Designing a minibinder against a Glycomyces serine protease

The target is a serine protease from Glycomyces, or possibly one domain of it.

Target sequence: MRKLAAAALGAAALAAMTPAPAHAEPIPVDPGIGSGVGAGFLYLEVDREQGATERAVLACPSGQGHARGEEACIQLTAVDGEIGALEAADGMCTKEHDPVTLKGFGIWEGRFVYYEGDFGNHCEGTLATGGTLFDIAAD

Starting binder: GRAERRRERREEMRILRGAIAELRALLRARVAADPDADRDPETRRMRRFLRMLEERLEELEREERAQ

Predicted complex (target, then binder):
């Protein structure tokens, strides 16, 4: 006769999940700090020398209008909406020659912003501008 | 498909209407602060951008009616 004994489950497995950061003292709330994600609007174009122009809108902080909009809004917040200040992303592109012009127009925290950049292909321009914002393809 | 494209168009139209309203308010504030604001190249660029947004919205409105 086989008998299956019920094993008692200990509660100790959850205790290891608590981080203990060395400098995690409570910090006074800065009255100038809001949601942490800035507000704005961008109208984006990828203008191909040989091909259709692709476009998208982006509303921040919601990310609406853009497939990766929440990530894009976070990146833009770090640079106060200055598209040209976005840190280039790591990645690999082909050397394909398919020239594009990337354009961005908008309002960021009540300030007009404008960007235009020329690149050898869409992949290179996308990586050069943070890897997310100009990842707007209809194809 | 077709339903998704219609939802995307309507979302873009909503976003554009909000952006147009905000840009118009910014331009009114600039003119109120400086009656010669239109001599500033940035103000002229903002007006060009406003026209581009208005034209895009009109295009989408035509597509919505033609659906």
């Amino acid at each position: 006769m086989r008998k299956l004994a019920a094993a008692a489950l200990g509660a100790a497995a959850l205790a290891a999940m608590t981080p203990a950061p060395a400098h995690a003292e409570p910090i006074p709330v800065d009255p100038g700090i809001g949601s942490g994600v800035g507000a704005g609007f961008l109208y984006l174009e990828v203008d191909r020398e040989q091909g259709a122009t692709e476009r998208a809108v982006l509303a921040c902080p919601s990310g609406q209008g853009h497939a990766r909009g929440e990530e894009a809004c976070i990146q833009l917040t770090a640079v106060d909406g200055e598209i040209g200040a976005l840190e280039a992303a790591d990645g690999m592109c082909t050397k394909e020659h398919d020239p594009v012009t990337l354009k961005g127009f908008g309002i960021w925290e009540g300030r007009f912003v404008y960007y235009e950049g020329d690149f050898g292909n869409h992949c290179e321009g996308t990586l050069a501008t943070g890897g997310t914002l100009f990842d707007i393809a209809a194809d | 498909g077709r339903a998704e494209r219609r939802r995307e168009r309507r979302e873009e139209m909503r976003i554009l209407r909000g952006a147009i309203a905000e840009l118009r308010a910014l331009l009114r504030a600039r003119v109120a602060a400086d009656p010669d604001a239109d001599r500033d190249p940035e103000t002229r660029r903002m007006r060009r951008f406003l026209r581009m947004l208005e034209e895009r919205l009109e295009e989408l409105e035509r597509e919505e009616r033609a659906q």

All structures and binding effects described here are computed predictions, not measurements.

Q: How does L53→Y, in the binder's second helix, compare with the starting design?

A: It comes out far behind in the prediction. L53 rests against target F41 and Y43. Tyrosine keeps Y43 and hydrogen-bonds to the backbone of target F105, but leaves F41, while binder F49 loses target Y43 and G106. The larger ring probably disrupts the fit on this aromatic surface, so L53 stays.

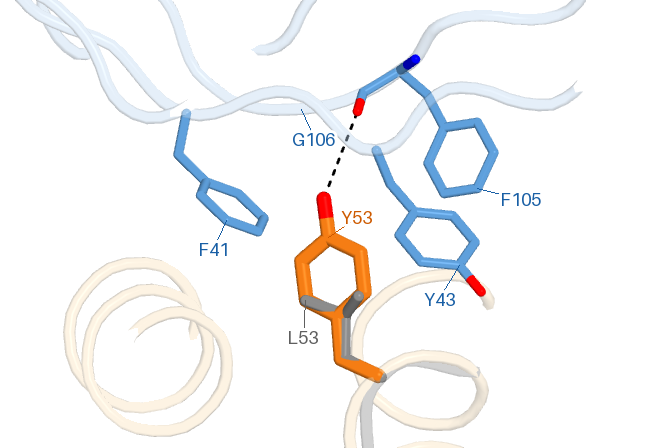
L53→Y near target F41, Y43 and F105, with the old binder laid onto the new pose, the old side chain gray, the new one orange and target residues blue. The close-ups each come from a single predicted structure, whose polar contacts are dashed; the text counts only contacts that most of the models share.

Q: What does E12→Q do in the first helix?

A: The ranking hardly moves, and E12 is retained. Both side chains lie against target V57, suggesting that this contact does not need the negative charge.

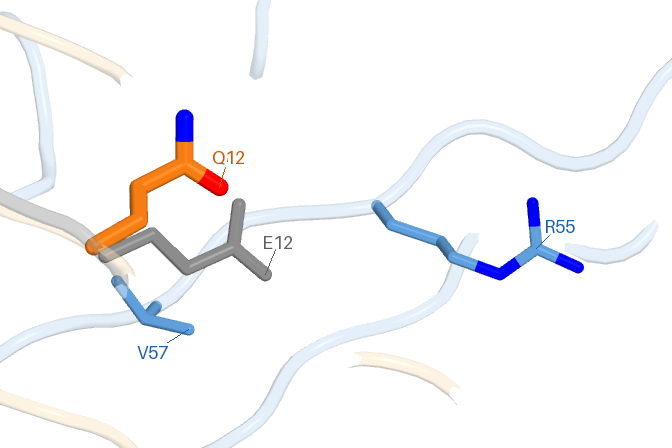
E12→Q beside target R55 and V57.

Q: How does R14→W, also in the first helix, fare?

A: It ranks about level and is not adopted. Arginine hydrogen-bonds to target Q64, whereas tryptophan finds no consistent partner. That bond appears to contribute little.

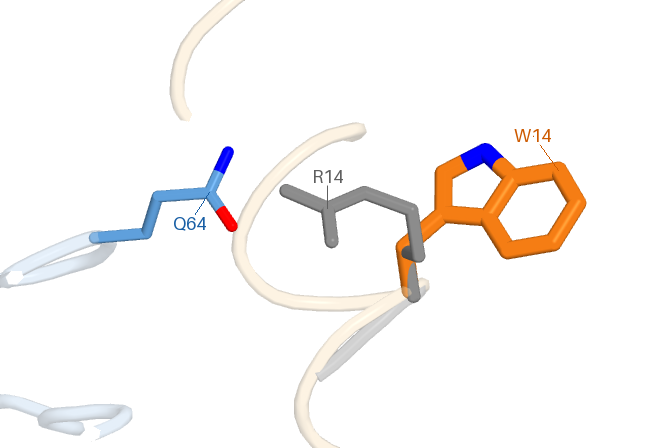
R14→W with target Q64.

Q: What happens with L23→E, further along that helix?

A: This mutant ranks far lower, so L23 stays. Leucine sits against target I107, but with glutamate the binder cannot be placed reliably. A charge beside this hydrophobic loop is a plausible cause, though there are no dependable new contacts to inspect.

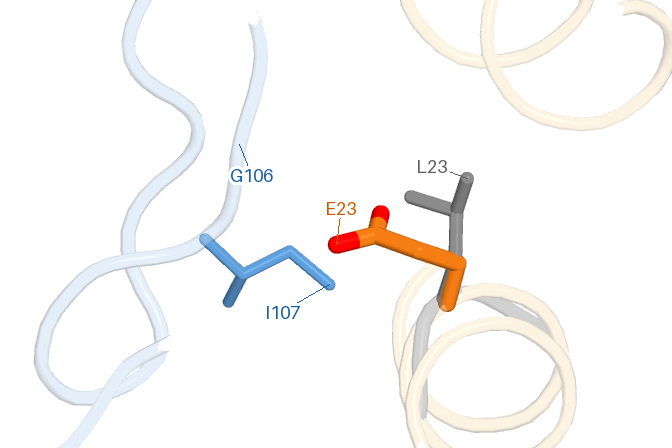
L23→E laid onto the earlier design's pose, near target G106 and I107.

Q: Where does R45→Y, in the second helix, rank?

A: It ranks lower and is dropped. Arginine lies against target F112, and tyrosine touches both F112 and Y114. The added aromatic contact does not explain the setback.

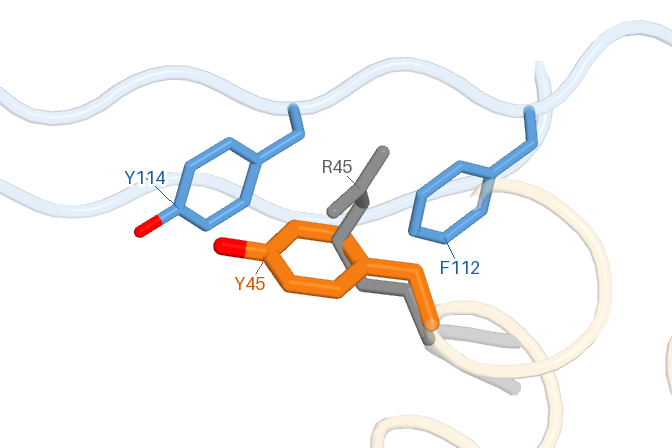
R45→Y beside target F112 and Y114.

Q: What is the effect of M52→I in the second helix?

A: It comes out ahead in the prediction and becomes the best design so far. Methionine touches target Y43 and F105, while isoleucine here touches only Y43. Elsewhere, binder E11 gains a hydrogen bond to the backbone of target G65. The shorter, less flexible side chain may help the binder settle against the target's strands.

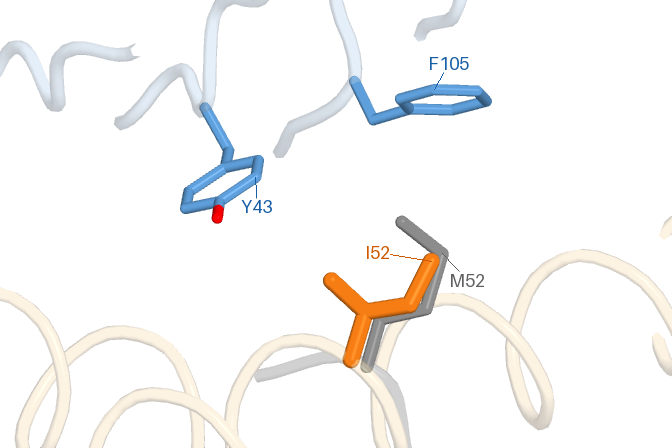
M52→I with target Y43 and F105.

Q: With I52 in place, how does F49→A, one helical turn away, fare?

A: The mutant ranks higher, and A49 is carried forward. By this stage phenylalanine contacts target F105 and F112. Alanine keeps both, and binder L23 now reaches target F112 too. A small side chain probably lets the helices sit more snugly around these rings.

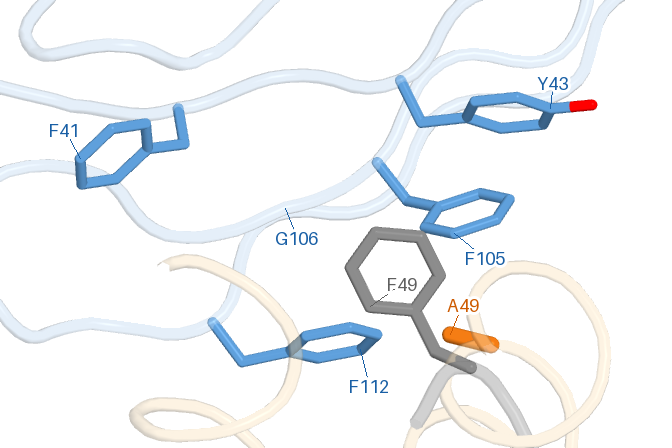
F49→A among target F41, Y43, F105 and F112.

Q: What does E11→L do in the first helix?

A: It leaves the ranking about unchanged, so E11 stays. Leucine preserves the contact with target Q64 but cannot form the side-chain hydrogen bond to the G65 backbone. That bond seems dispensable, which cautions against crediting it for the gain from M52→I.

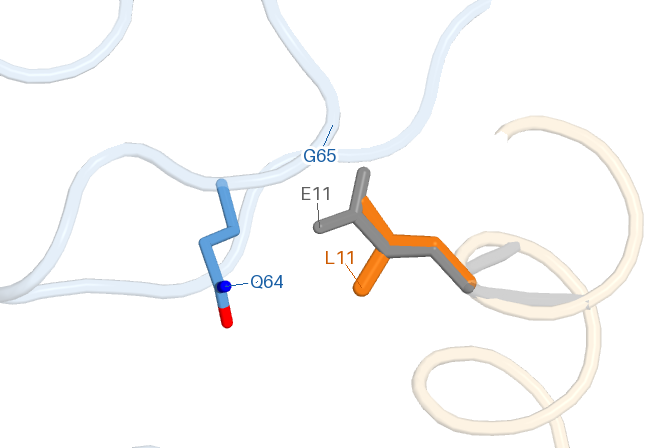
E11→L beside target Q64 and G65.

Q: How does R45→L, in the second helix, compare with the best design so far?

A: The two rank about equally, and R45 remains. Arginine now lies against target F112 and Y114, and leucine does likewise. The nonpolar stretch of arginine may be what serves here, more than its charge.

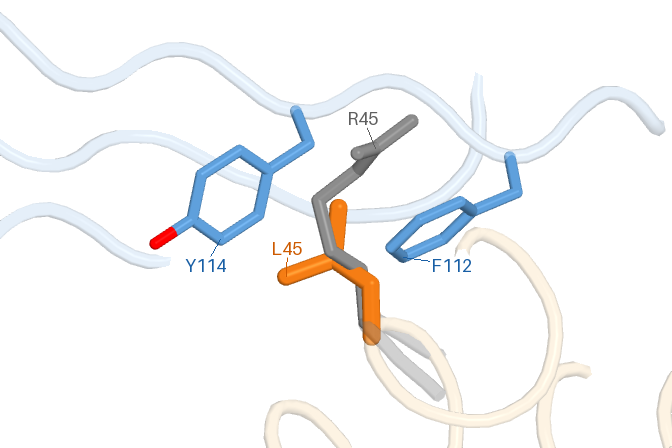
R45→L with target F112 and Y114.

Q: What comes of E11→M + R14→Y in the first helix?

A: The prediction shows no real change, and neither mutation is kept. Methionine touches target Q64 but gives up glutamate's bond to G65. Binder R14 has no stable target contact by now, and tyrosine makes none either. Both positions appear tolerant.

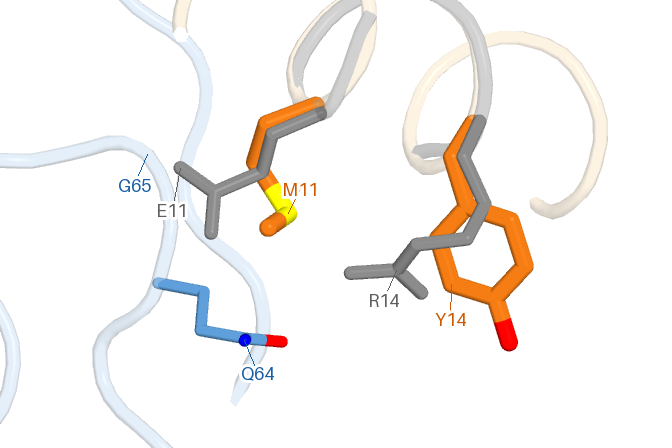
E11→M + R14→Y near target Q64 and G65.

Q: Where does I15→L + A19→G, in the middle of the first helix, rank?

A: It ranks higher, and both mutations join the best design so far. Like isoleucine, L15 nestles among target F41, V57, A59 and Q64. A19 rests on target F41, whereas glycine only grazes F41 and I107. Binder L26 gains target F112, and binder E11 slips off target Q64. The reshaped helix face may fit this largely hydrophobic patch better, but neither mutation can be credited alone.

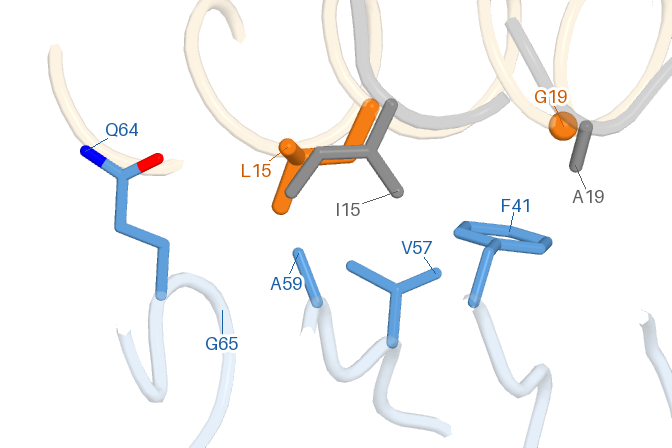
I15→L + A19→G with target F41, V57, A59 and Q64.

Q: What happens with L15→I + A49→D, one mutation in each helix?

A: The pair comes out behind in the prediction and is discarded. Isoleucine keeps leucine's partners, while aspartate retains target F105 but loses F112. A carboxylate among aromatic rings is likely to be costly, although the reversal at binder position 15 may also contribute.

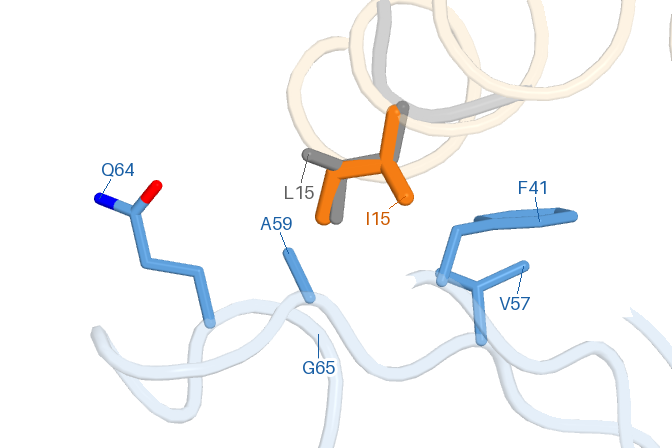
The L15→I mutation among target F41, V57, A59 and Q64.

Q: How does L26→M, late in the first helix, fare?

A: It ranks much the same, so L26 stays. Leucine touches target F112, and the longer methionine also reaches I107 and R111. Wider contact with this loop brings no clear predicted benefit.

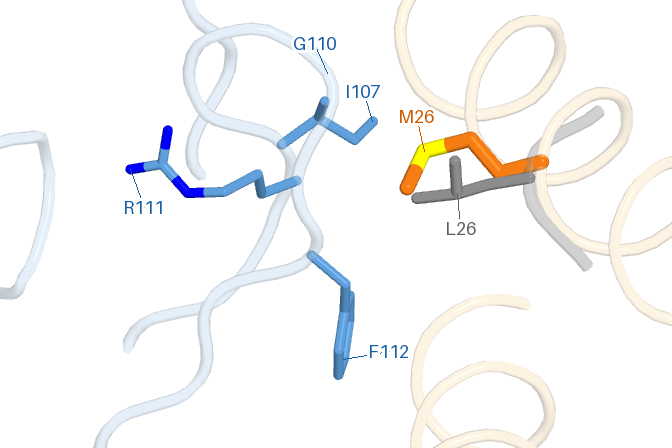
L26→M beside target I107, R111 and F112.

Q: What is the effect of E11→R + L16→I in the first helix?

A: This mutant is roughly tied with the best design so far and is set aside. Arginine trades glutamate's hydrogen bond to target G65 for contact with Q64, while isoleucine meets target V57 just as leucine does. Even a charge reversal at binder position 11 seems tolerated in this pairing.

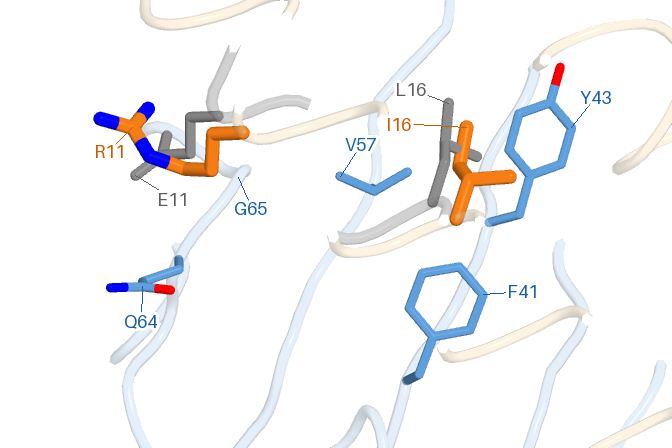
E11→R + L16→I with target V57, Q64 and G65.

Q: What does E22→Q do in the first helix?

A: It makes little difference to the ranking, and E22 remains. Glutamate leans on target I107, which glutamine only brushes. Neither the charge nor close contact looks essential here.

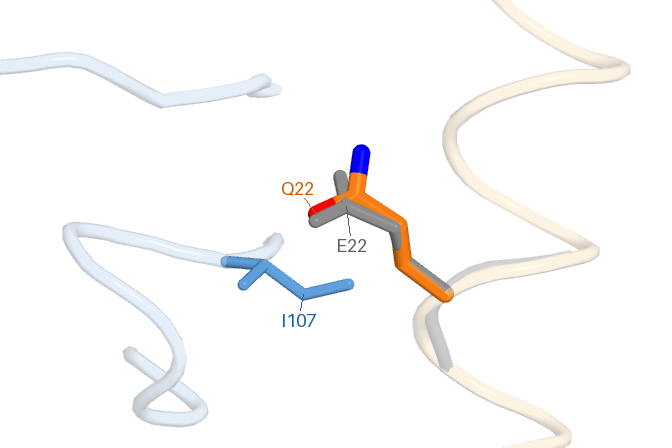
E22→Q near target I107, with the old binder laid onto the new pose.

Q: How does E22→T + A49→F, spanning both helices, compare?

A: It ranks lower, and neither mutation is adopted. Threonine keeps target I107, and phenylalanine keeps target F105 and F112. However, binder L15 loses target F41 and A59, and binder L23 loses target F112. The restored ring may prop the binder away from the surface, consistent with the earlier F49→A result, though threonine's role is not isolated.

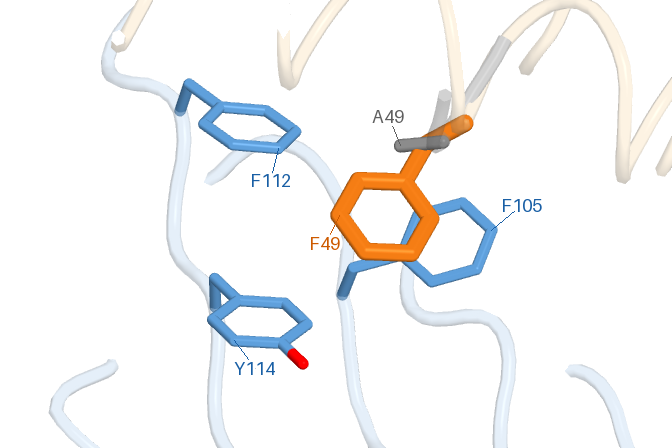
The A49→F mutation beside target F105, F112 and Y114.

Q: Where does E22→M, in the first helix, rank?

A: It comes out about even and is not kept. Methionine contacts target F41 in place of glutamate's I107, apparently exchanging one modest contact for another.

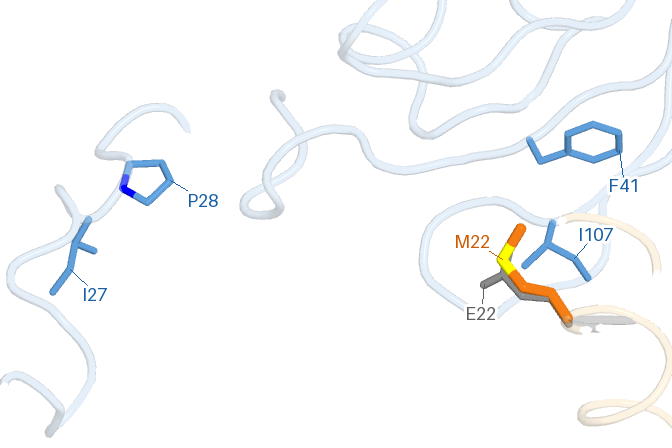
E22→M with target I27, P28, F41 and I107.

The best design overall carries I15→L + A19→G + F49→A + M52→I. It ranks far higher than the start, and its interface is predicted with confidence.

Final binder: GRAERRRERREEMRLLRGGIAELRALLRARVAADPDADRDPETRRMRRALRILEERLEELEREERAQ

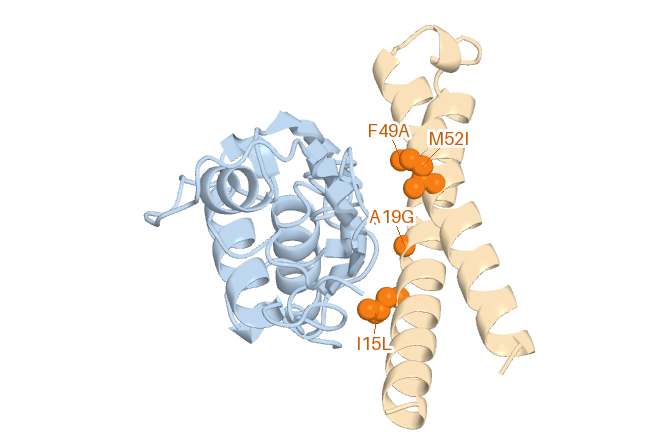
The final complex, with the target pale blue, the binder pale orange and side chains that differ from the start as orange spheres.

The predictions favor a binder that lays compact, nonpolar side chains against this target's aromatic strands and neighboring loops. On the first helix, L15 covers target F41, V57, A59 and Q64 and is favored together with a tiny G19, while binder L23 and L26 meet target F112. On the second helix, a small A49 suits target F105 and F112. Binder I52 and L53 both rest on target Y43 and F105 in the final model, with leucine also reaching F41. Arginine or leucine serves at binder position 45, beside target F112 and Y114.

Binder positions 11, 12, 14 and 22 tolerate changes with little predicted gain, and the hydrogen bonds to target Q64 and G65 appear optional. The predictions disfavor glutamate at binder position 23, probably aspartate at 49, tyrosine at 45 or 53, and phenylalanine at 49. Against a surface already rich in rings, they favor a close aliphatic fit over added bulk.